# Redesigning a minibinder against a DUF4142 protein

The target was a DUF4142 domain-containing protein from Hymenobacteraceae.

Target sequence: MAGTMMYGTRSITEATFLTEAASSGMMEVQLGKLALDRSANSEVKKFAQMMVDHHTKANQELTTIASGMNLTLPTTLLEDHQKIVDKLSKLTGSEFDEKYMDEMETAHERDIALFEVVSNGAPTTSVRAFAIRTLPTLRIHEHHADKLDDKVD

Starting binder sequence: NKRRYKKAKRMLKLLKIIQFFIRLIIRLLKRLREAMKKKDGDGDDEEKKEKILKILEFFIKELEGMREELEKRMKKLEKNIKEQKRRRRRQ

Predicted starting complex, target first:
Amino acid sequence: MAGTMMYGTRSITEATFLTEAASSGMMEVQLGKLALDRSANSEVKKFAQMMVDHHTKANQELTTIASGMNLTLPTTLLEDHQKIVDKLSKLTGSEFDEKYMDEMETAHERDIALFEVVSNGAPTTSVRAFAIRTLPTLRIHEHHADKLDDKVD
Amino acid sequence: NKRRYKKAKRMLKLLKIIQFFIRLIIRLLKRLREAMKKKDGDGDDEEKKEKILKILEFFIKELEGMREELEKRMKKLEKNIKEQKRRRRRQ
Repeated sequence: MAGTMMYGTRSITEATFLTEAASSGMMEVQLGKLALDRSANSEVKKFAQMMVDHHTKANQELTTIASGMNLTLPTTLLEDHQKIVDKLSKLTGSEFDEKYMDEMETAHERDIALFEVVSNGAPTTSVRAFAIRTLPTLRIHEHHADKLDDKVD
Repeated sequence: NKRRYKKAKRMLKLLKIIQFFIRLIIRLLKRLREAMKKKDGDGDDEEKKEKILKILEFFIKELEGMREELEKRMKKLEKNIKEQKRRRRRQ
């Protein structure tokens, strides 16, 4: 009983984190594609392309890890992520660029905080390793987003 | 003026991160609630299960309230930030 309950609780915790990460990554890919379409700012477009490329690859890795654990990840955005996409979809011009960069900076701060927790505490080795491996990239993304947010603000 | 604007933006980002973790804890508790509902048991185990479910529901409700209150505070701060930005652009 105790061992089964502890295993079940840890699995629920990892499922919760992986679901959040999957949705966040999908949002970042969707917003990156939107920015490539909407932005006239070459620096924003370069950042957006990086978001699409890196998070598409990270999402594929995440899917592989979840499959190995018999976890089904969402194929549609969680509500809070969908609301962000909906908001940005209504914006154009410099207002789009400003909101996009602000949201990307915030999203990466959230992702870093989440992945730091996972890197220290996830019981499944592949989950913990993925978080450790991904954190340097997320920190680079956040740094670029922070700098670019200052420029377009 | 510019320091106030940046401080307000930083505070909003902090509140967004706090709300994110509250939402994550709520999702975790809801998953645990659903997993607990699926367990079969006899008399004593069923009574303990019902007590645990009541505790989970209480915490879920409390955290949902905190998340909603935080959302209100964040929306108010967002409006304040937009006004500060509008004033900076006119100067």

All structures and binding outcomes were computed, with none measured experimentally.

## Trial 1: R to A at position 10, R to L at position 31

In the binder's first helix, R10 had no stable target partner, while R31 lay against target I12 and A15 and hydrogen-bonded to T16 and T19. With both replacements, the modelled complex stayed about as stable as before, and the starting design remained the running best. A10 stayed clear and L31 kept only I12, suggesting that the hydrogen bonds were dispensable.

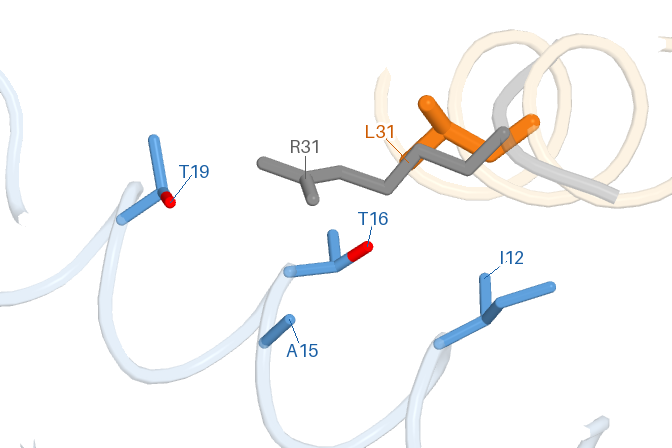
R to L at position 31, with the old side chain gray, the new one orange, and target I12, A15, T16 and T19 blue. Only one of the repeated predictions is pictured each time, with dashes for its possible hydrogen bonds; only those that persist from model to model count as bonds in the text.

## Trial 2: I to D at position 17, R to H at position 89

Binder I17 rested on target R110, and R89, in the binder's second helix, formed a salt bridge with target E98. Against the target, the new form was predicted to perform worse than the running best and was dropped. D17 only grazed R110, H89 lost the bridge, and binder Y5 and K9 lost contacts too. Poorer packing or the missing charge pair could have been responsible.

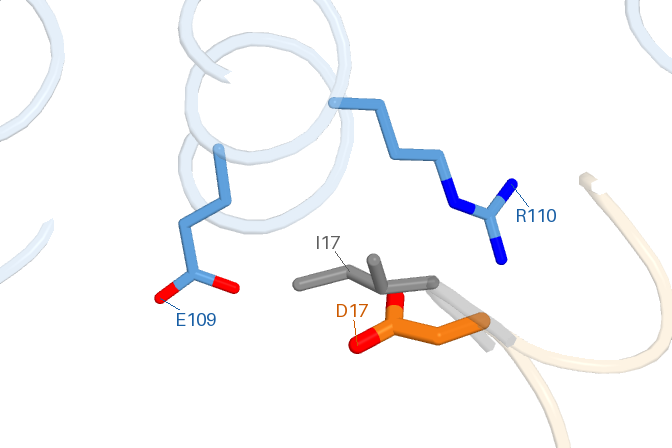
I to D at position 17, with target E109 and R110.

## Trial 3: Y to E at position 5, L to N at position 24

Binder Y5 leaned on and hydrogen-bonded to target D153, while binder L24 met target T16 and E20. The replacements were predicted to render the binder far less potent than the running best and were discarded. No bound arrangement could be modelled reliably, leaving the new contacts unknown. Glutamate may have repelled D153, or polar asparagine may have failed to replace leucine's packing.

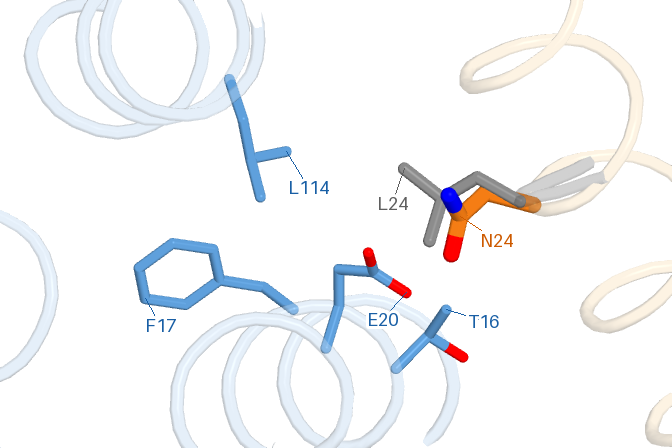
L to N at position 24, with target T16, F17, E20 and L114.

## Trial 4: L to I at position 28

L28, in the binder's first helix, touched target I12 and T13. The computed verdict on isoleucine was improved binding, and this design became the running best. I28 sat against target T13 and T16, while binder K16 lost its salt bridge to target E103. Isoleucine is similarly hydrophobic but branches nearer the backbone, a shape that may have fitted the threonines better.

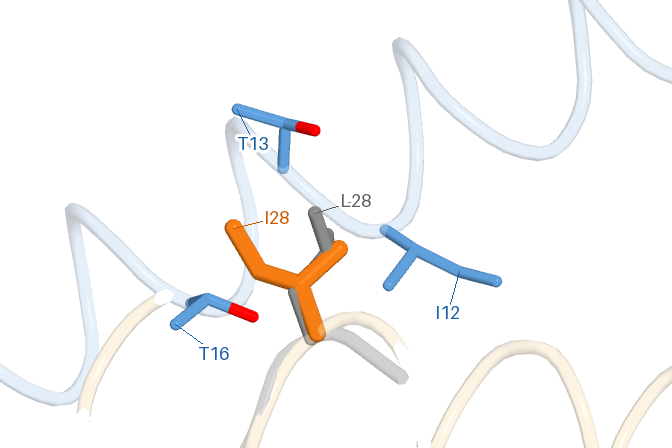
L to I at position 28, with target I12, T13 and T16.

## Trial 5: I to Q at position 28, I to V at position 52

Binder I28 covered target T13 and T16, and I52, in the binder's second helix, touched target M5. Once both replacements were in the sequence, predicted affinity was lower, so neither was kept. Q28 met target I12 and T13 and hydrogen-bonded to T13 and T16, while V52 lost M5. The new bonds may not have repaid the cost of stripping water from glutamine, although this trial did not separate the replacements.

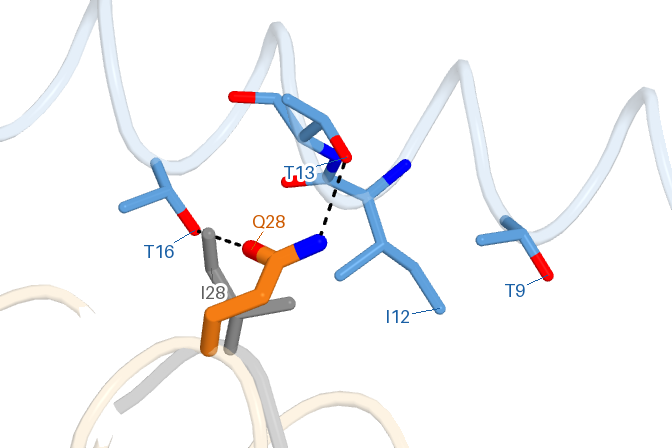
I to Q at position 28, with target T9, I12, T13 and T16.

## Trial 6: K to R at position 39

K39, in the binder's loop, brushed target T4. With arginine there, the modelled complex held together much as before, and the running best stood. R39 only skimmed target M1, so the position was probably too peripheral for an exchange of positive side chains to matter.

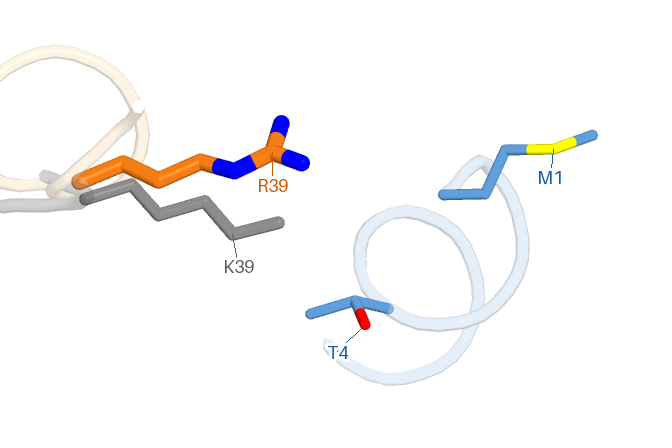
K to R at position 39, with target M1 and T4.

## Trial 7: L to W at position 24

In the running best, binder L24 lay against target T16. The tryptophan form performed worse against the target in the prediction and was set aside. W24 reached target T16 and L114, and polar contacts appeared elsewhere, but binder I28 lost target T13. The bulky ring may have displaced neighbouring packing that mattered more than the added contacts.

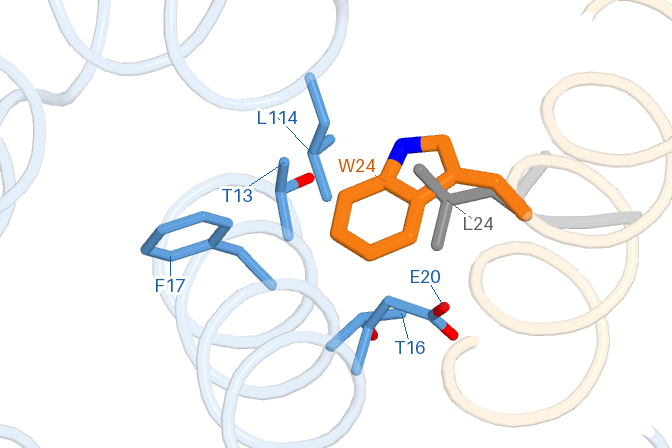
L to W at position 24, with target T13, T16, F17, E20 and L114.

## Trial 8: R to H at position 23

R23, in the binder's first helix, pressed against target D80 and formed a salt bridge with it. Modelling suggested that histidine might render the binder less potent than the running best, so arginine stayed. H23 made only glancing contact with target E20 and D80. Shorter and mostly uncharged, it probably could not replace the bridge, and contacts gained elsewhere apparently did not compensate.

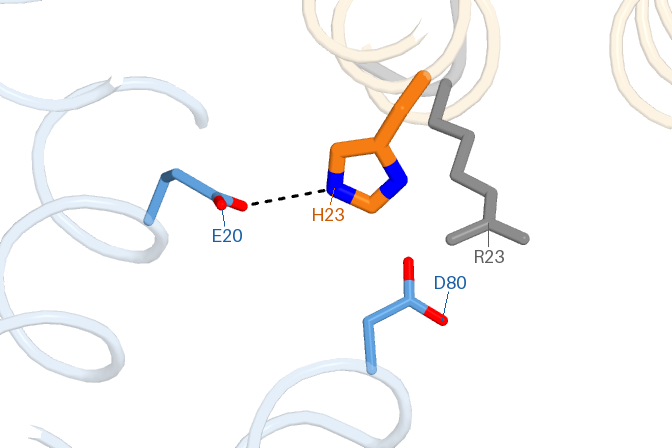
R to H at position 23, with target E20 and D80.

## Trial 9: K to L at position 9, K to N at position 85

Binder K9 formed salt bridges with target D149 and D153, as did binder K85 with target E98 and D153. The predicted verdict on the pair was reduced binding, and it was rejected. Neither L9 nor N85 held a partner, and binder Y5 lost D153. This acidic patch seemed to favor positive charge, though each lysine's share was unresolved.

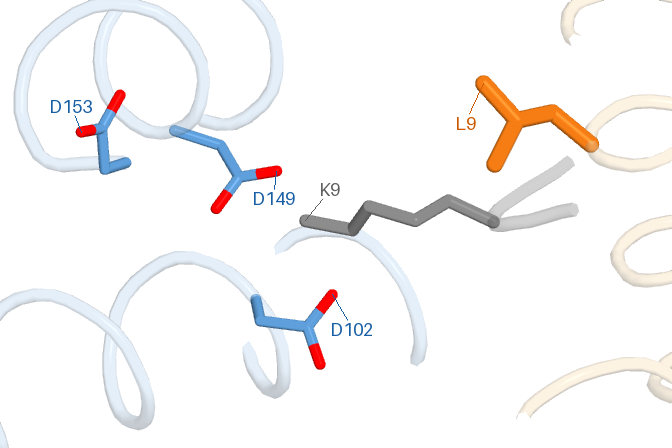
K to L at position 9, with target D102, D149 and D153.

## Trial 10: K to R at position 48, R to K at position 87

K48 and R87, in the binder's second helix, made no lasting target contact. Once both replacements were present, expected affinity was essentially unchanged, and neither was carried forward. The new residues also stayed clear and preserved the charge, which likely explained the result.

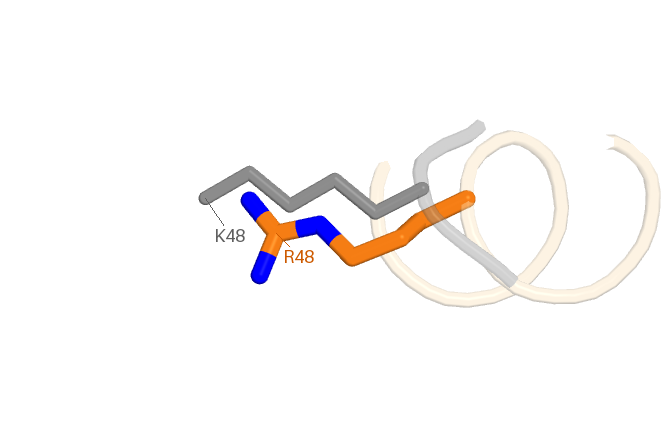
K to R at position 48, with no target residue near enough to draw.

## Trial 11: I to L at position 17, L to K at position 32

Binder I17 now rested on target E109, and binder L32 on target I12. With these replacements, the predicted complex remained about as stable, leaving the running best in place. L17 met target R110 and A113, and K32 still touched I12. Leucine preserved hydrophobic character, and lysine's hydrocarbon stem may have supplied enough packing at position 32.

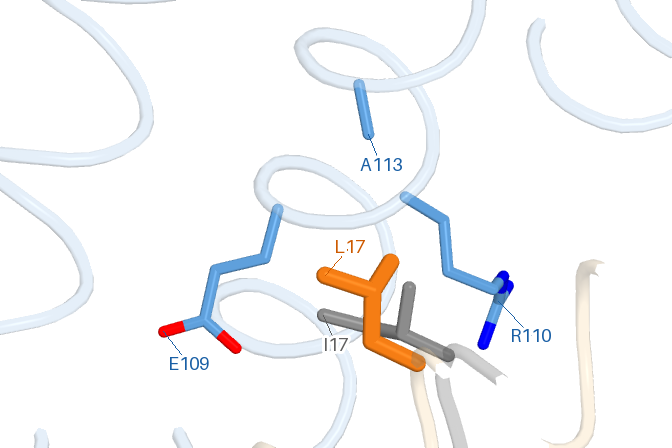
I to L at position 17, with target E109, R110 and A113.

## Trial 12: K to R at position 13, L to I at position 32

In the binder's first helix, K13 lay against target E105 in a salt bridge, and L32 touched target I12. Against the target, the new form was predicted to perform better than the running best, which it replaced. R13 bridged to target D102, E105 and D149, lay along E105, T106 and E109, and hydrogen-bonded to T106. Binder I32 kept I12 and added target T9. Arginine's broad charged group plausibly suited the clustered acids, but either replacement could have supplied the gain.

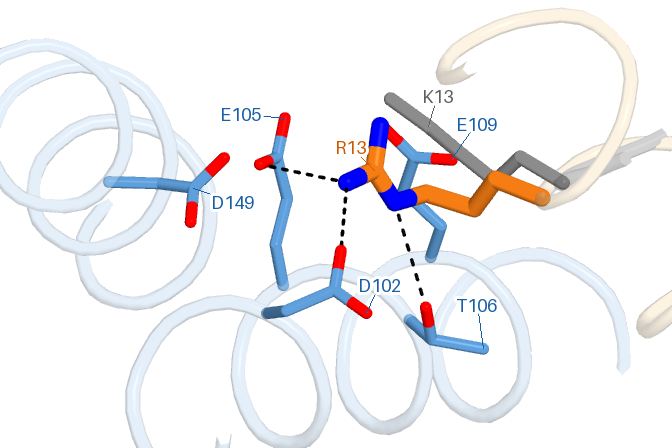
K to R at position 13, with target D102, E105, T106, E109 and D149.

## Trial 13: I to T at position 52

Binder I52 only grazed target M5. Threonine was predicted to leave the binder about as potent as the running best and was not adopted. T52 had no persistent partner, so the M5 contact seemed to matter little. This pointed toward Q28 as the likelier liability in trial 5.

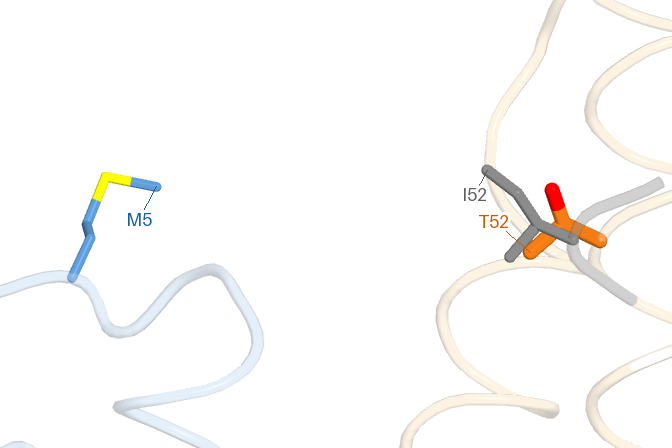
I to T at position 52, with target M5.

## Trial 14: I to V at position 17, K to A at position 39

Binder I17 sat against target E109 and R110, while binder K39 brushed target M1, T4 and M5. The computed verdict was essentially unchanged binding, and the running best stood. V17 kept the same partners and A39 had none. A smaller hydrophobic residue apparently sufficed at position 17, and the loop contacts seemed expendable.

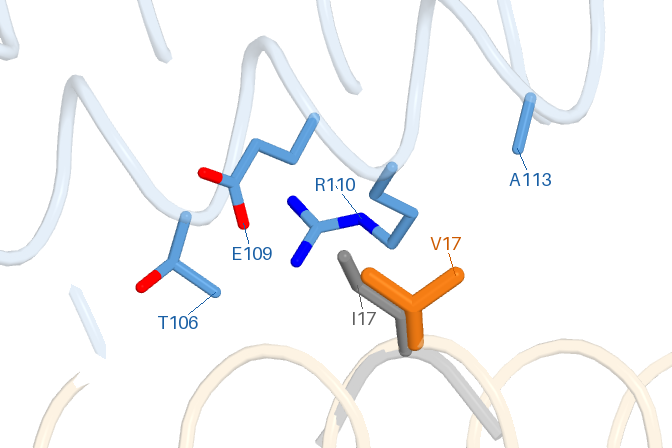
I to V at position 17, with target T106, E109, R110 and A113.

## Trial 15: L to N at position 29, R to D at position 67

L29 and R67, in the binder's first and second helices respectively, lacked stable target partners. Once both replacements were in the sequence, predicted affinity was about the same, and neither was retained. N29 and D67 also stayed off the target, probably explaining why such sharp chemical changes were tolerated.

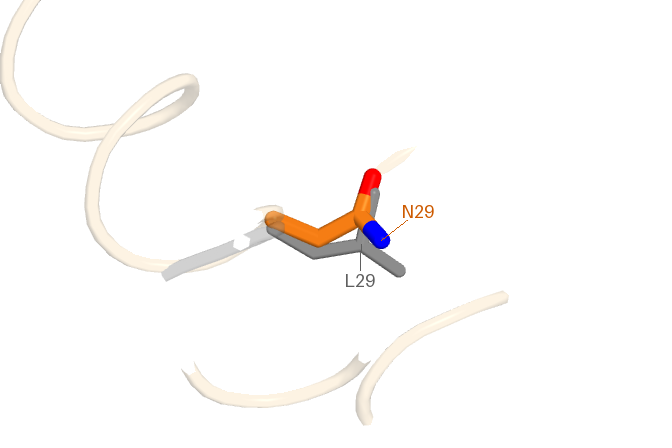
L to N at position 29, with no target residue near enough to draw.

## Trial 16: F to M at position 20, K to R at position 51

F20, in the binder's first helix, lay against target E20, R110 and L114, while K51, in its second, had no regular partner. Owing to the replacements, the modelled complex strengthened, and this design became the running best. M20 kept the same partners and R51 stayed clear. Nearby, binder F21 exchanged target L114 for F17 and V117, and binder R23 gained a salt bridge to target E20. Flexible methionine may have let its neighbours settle more favorably, although it was never tested apart from R51.

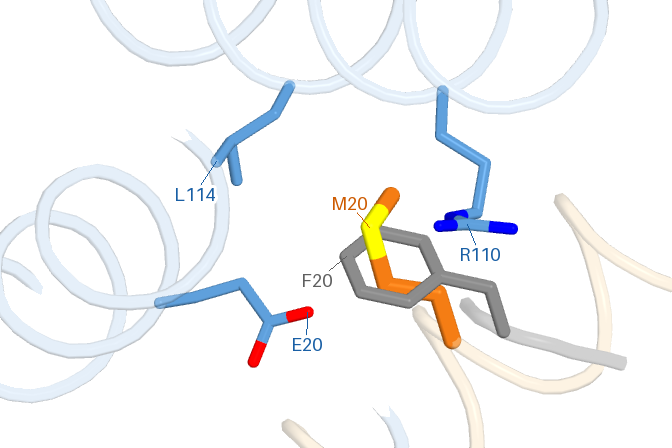
F to M at position 20, with target E20, R110 and L114.

## Trial 17: I to T at position 52

Binder I52, now beside binder R51, still skimmed target M5. Against the target, the threonine form was predicted to perform on a par with the running best and was not kept. T52 again lost the contact, which was probably too marginal to matter.

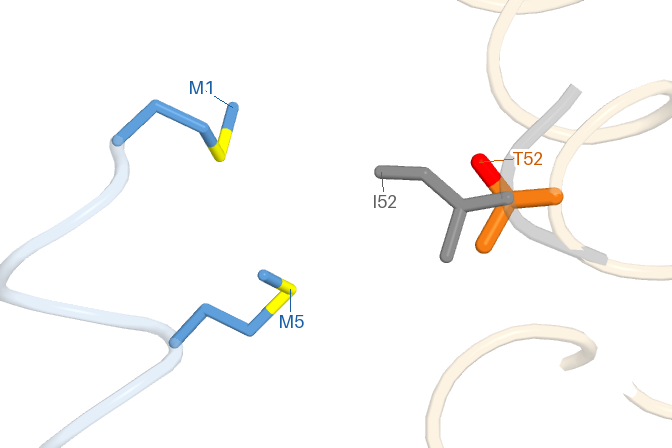
I to T at position 52, with target M1 and M5.

## Trial 18: K to R at position 2, L to V at position 70

Neither K2, in the binder's first helix, nor L70, in its second, consistently touched the target. The replacements were expected to leave the binder about equally potent, so the running best stood. R2 and V70 also lacked partners, and small contact shifts elsewhere apparently had little net effect.

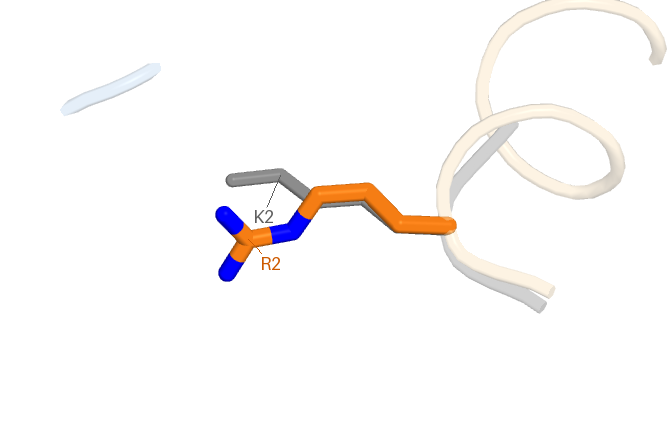
K to R at position 2, with no target residue near enough to draw.

## The replacements carried forward

The overall best design came from trial 16 and was predicted to bind far better than the start. It carried K to R at position 13, F to M at position 20, L to I at positions 28 and 32, and K to R at position 51.

Final binder sequence: NKRRYKKAKRMLRLLKIIQMFIRLIIRILKRIREAMKKKDGDGDDEEKKERILKILEFFIKELEGMREELEKRMKKLEKNIKEQKRRRRRQ

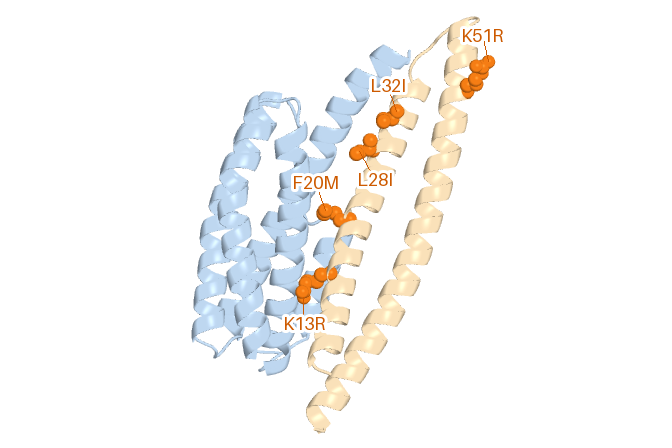
The whole final complex, with the target pale blue, the binder pale orange and side chains differing from the start as orange spheres.

The predictions favored a binder whose first helix carried most of the interface, with long positive side chains facing the target's acids. Binder K9 paired with target D102, D149 and D153, binder R13 with target E105 and E109, and binder R23 with target E20 and D80. Binder Y5 hydrogen-bonded to D153, and K85 and R89 reached target E98 from the binder's second helix.

For packing, the predictions favored moderately sized hydrophobic binder residues: I, L or V at position 17, M at 20 beside aromatic F21, L at 24, and I at 28 and 32. Only I28 showed a gain in isolation. They disfavored tryptophan at 24 and histidine at 23 and, on the evidence of paired replacements, acids at 5 or 17, polar amides at 24 or 28, and loss of positive charge at 9, 85 and 89.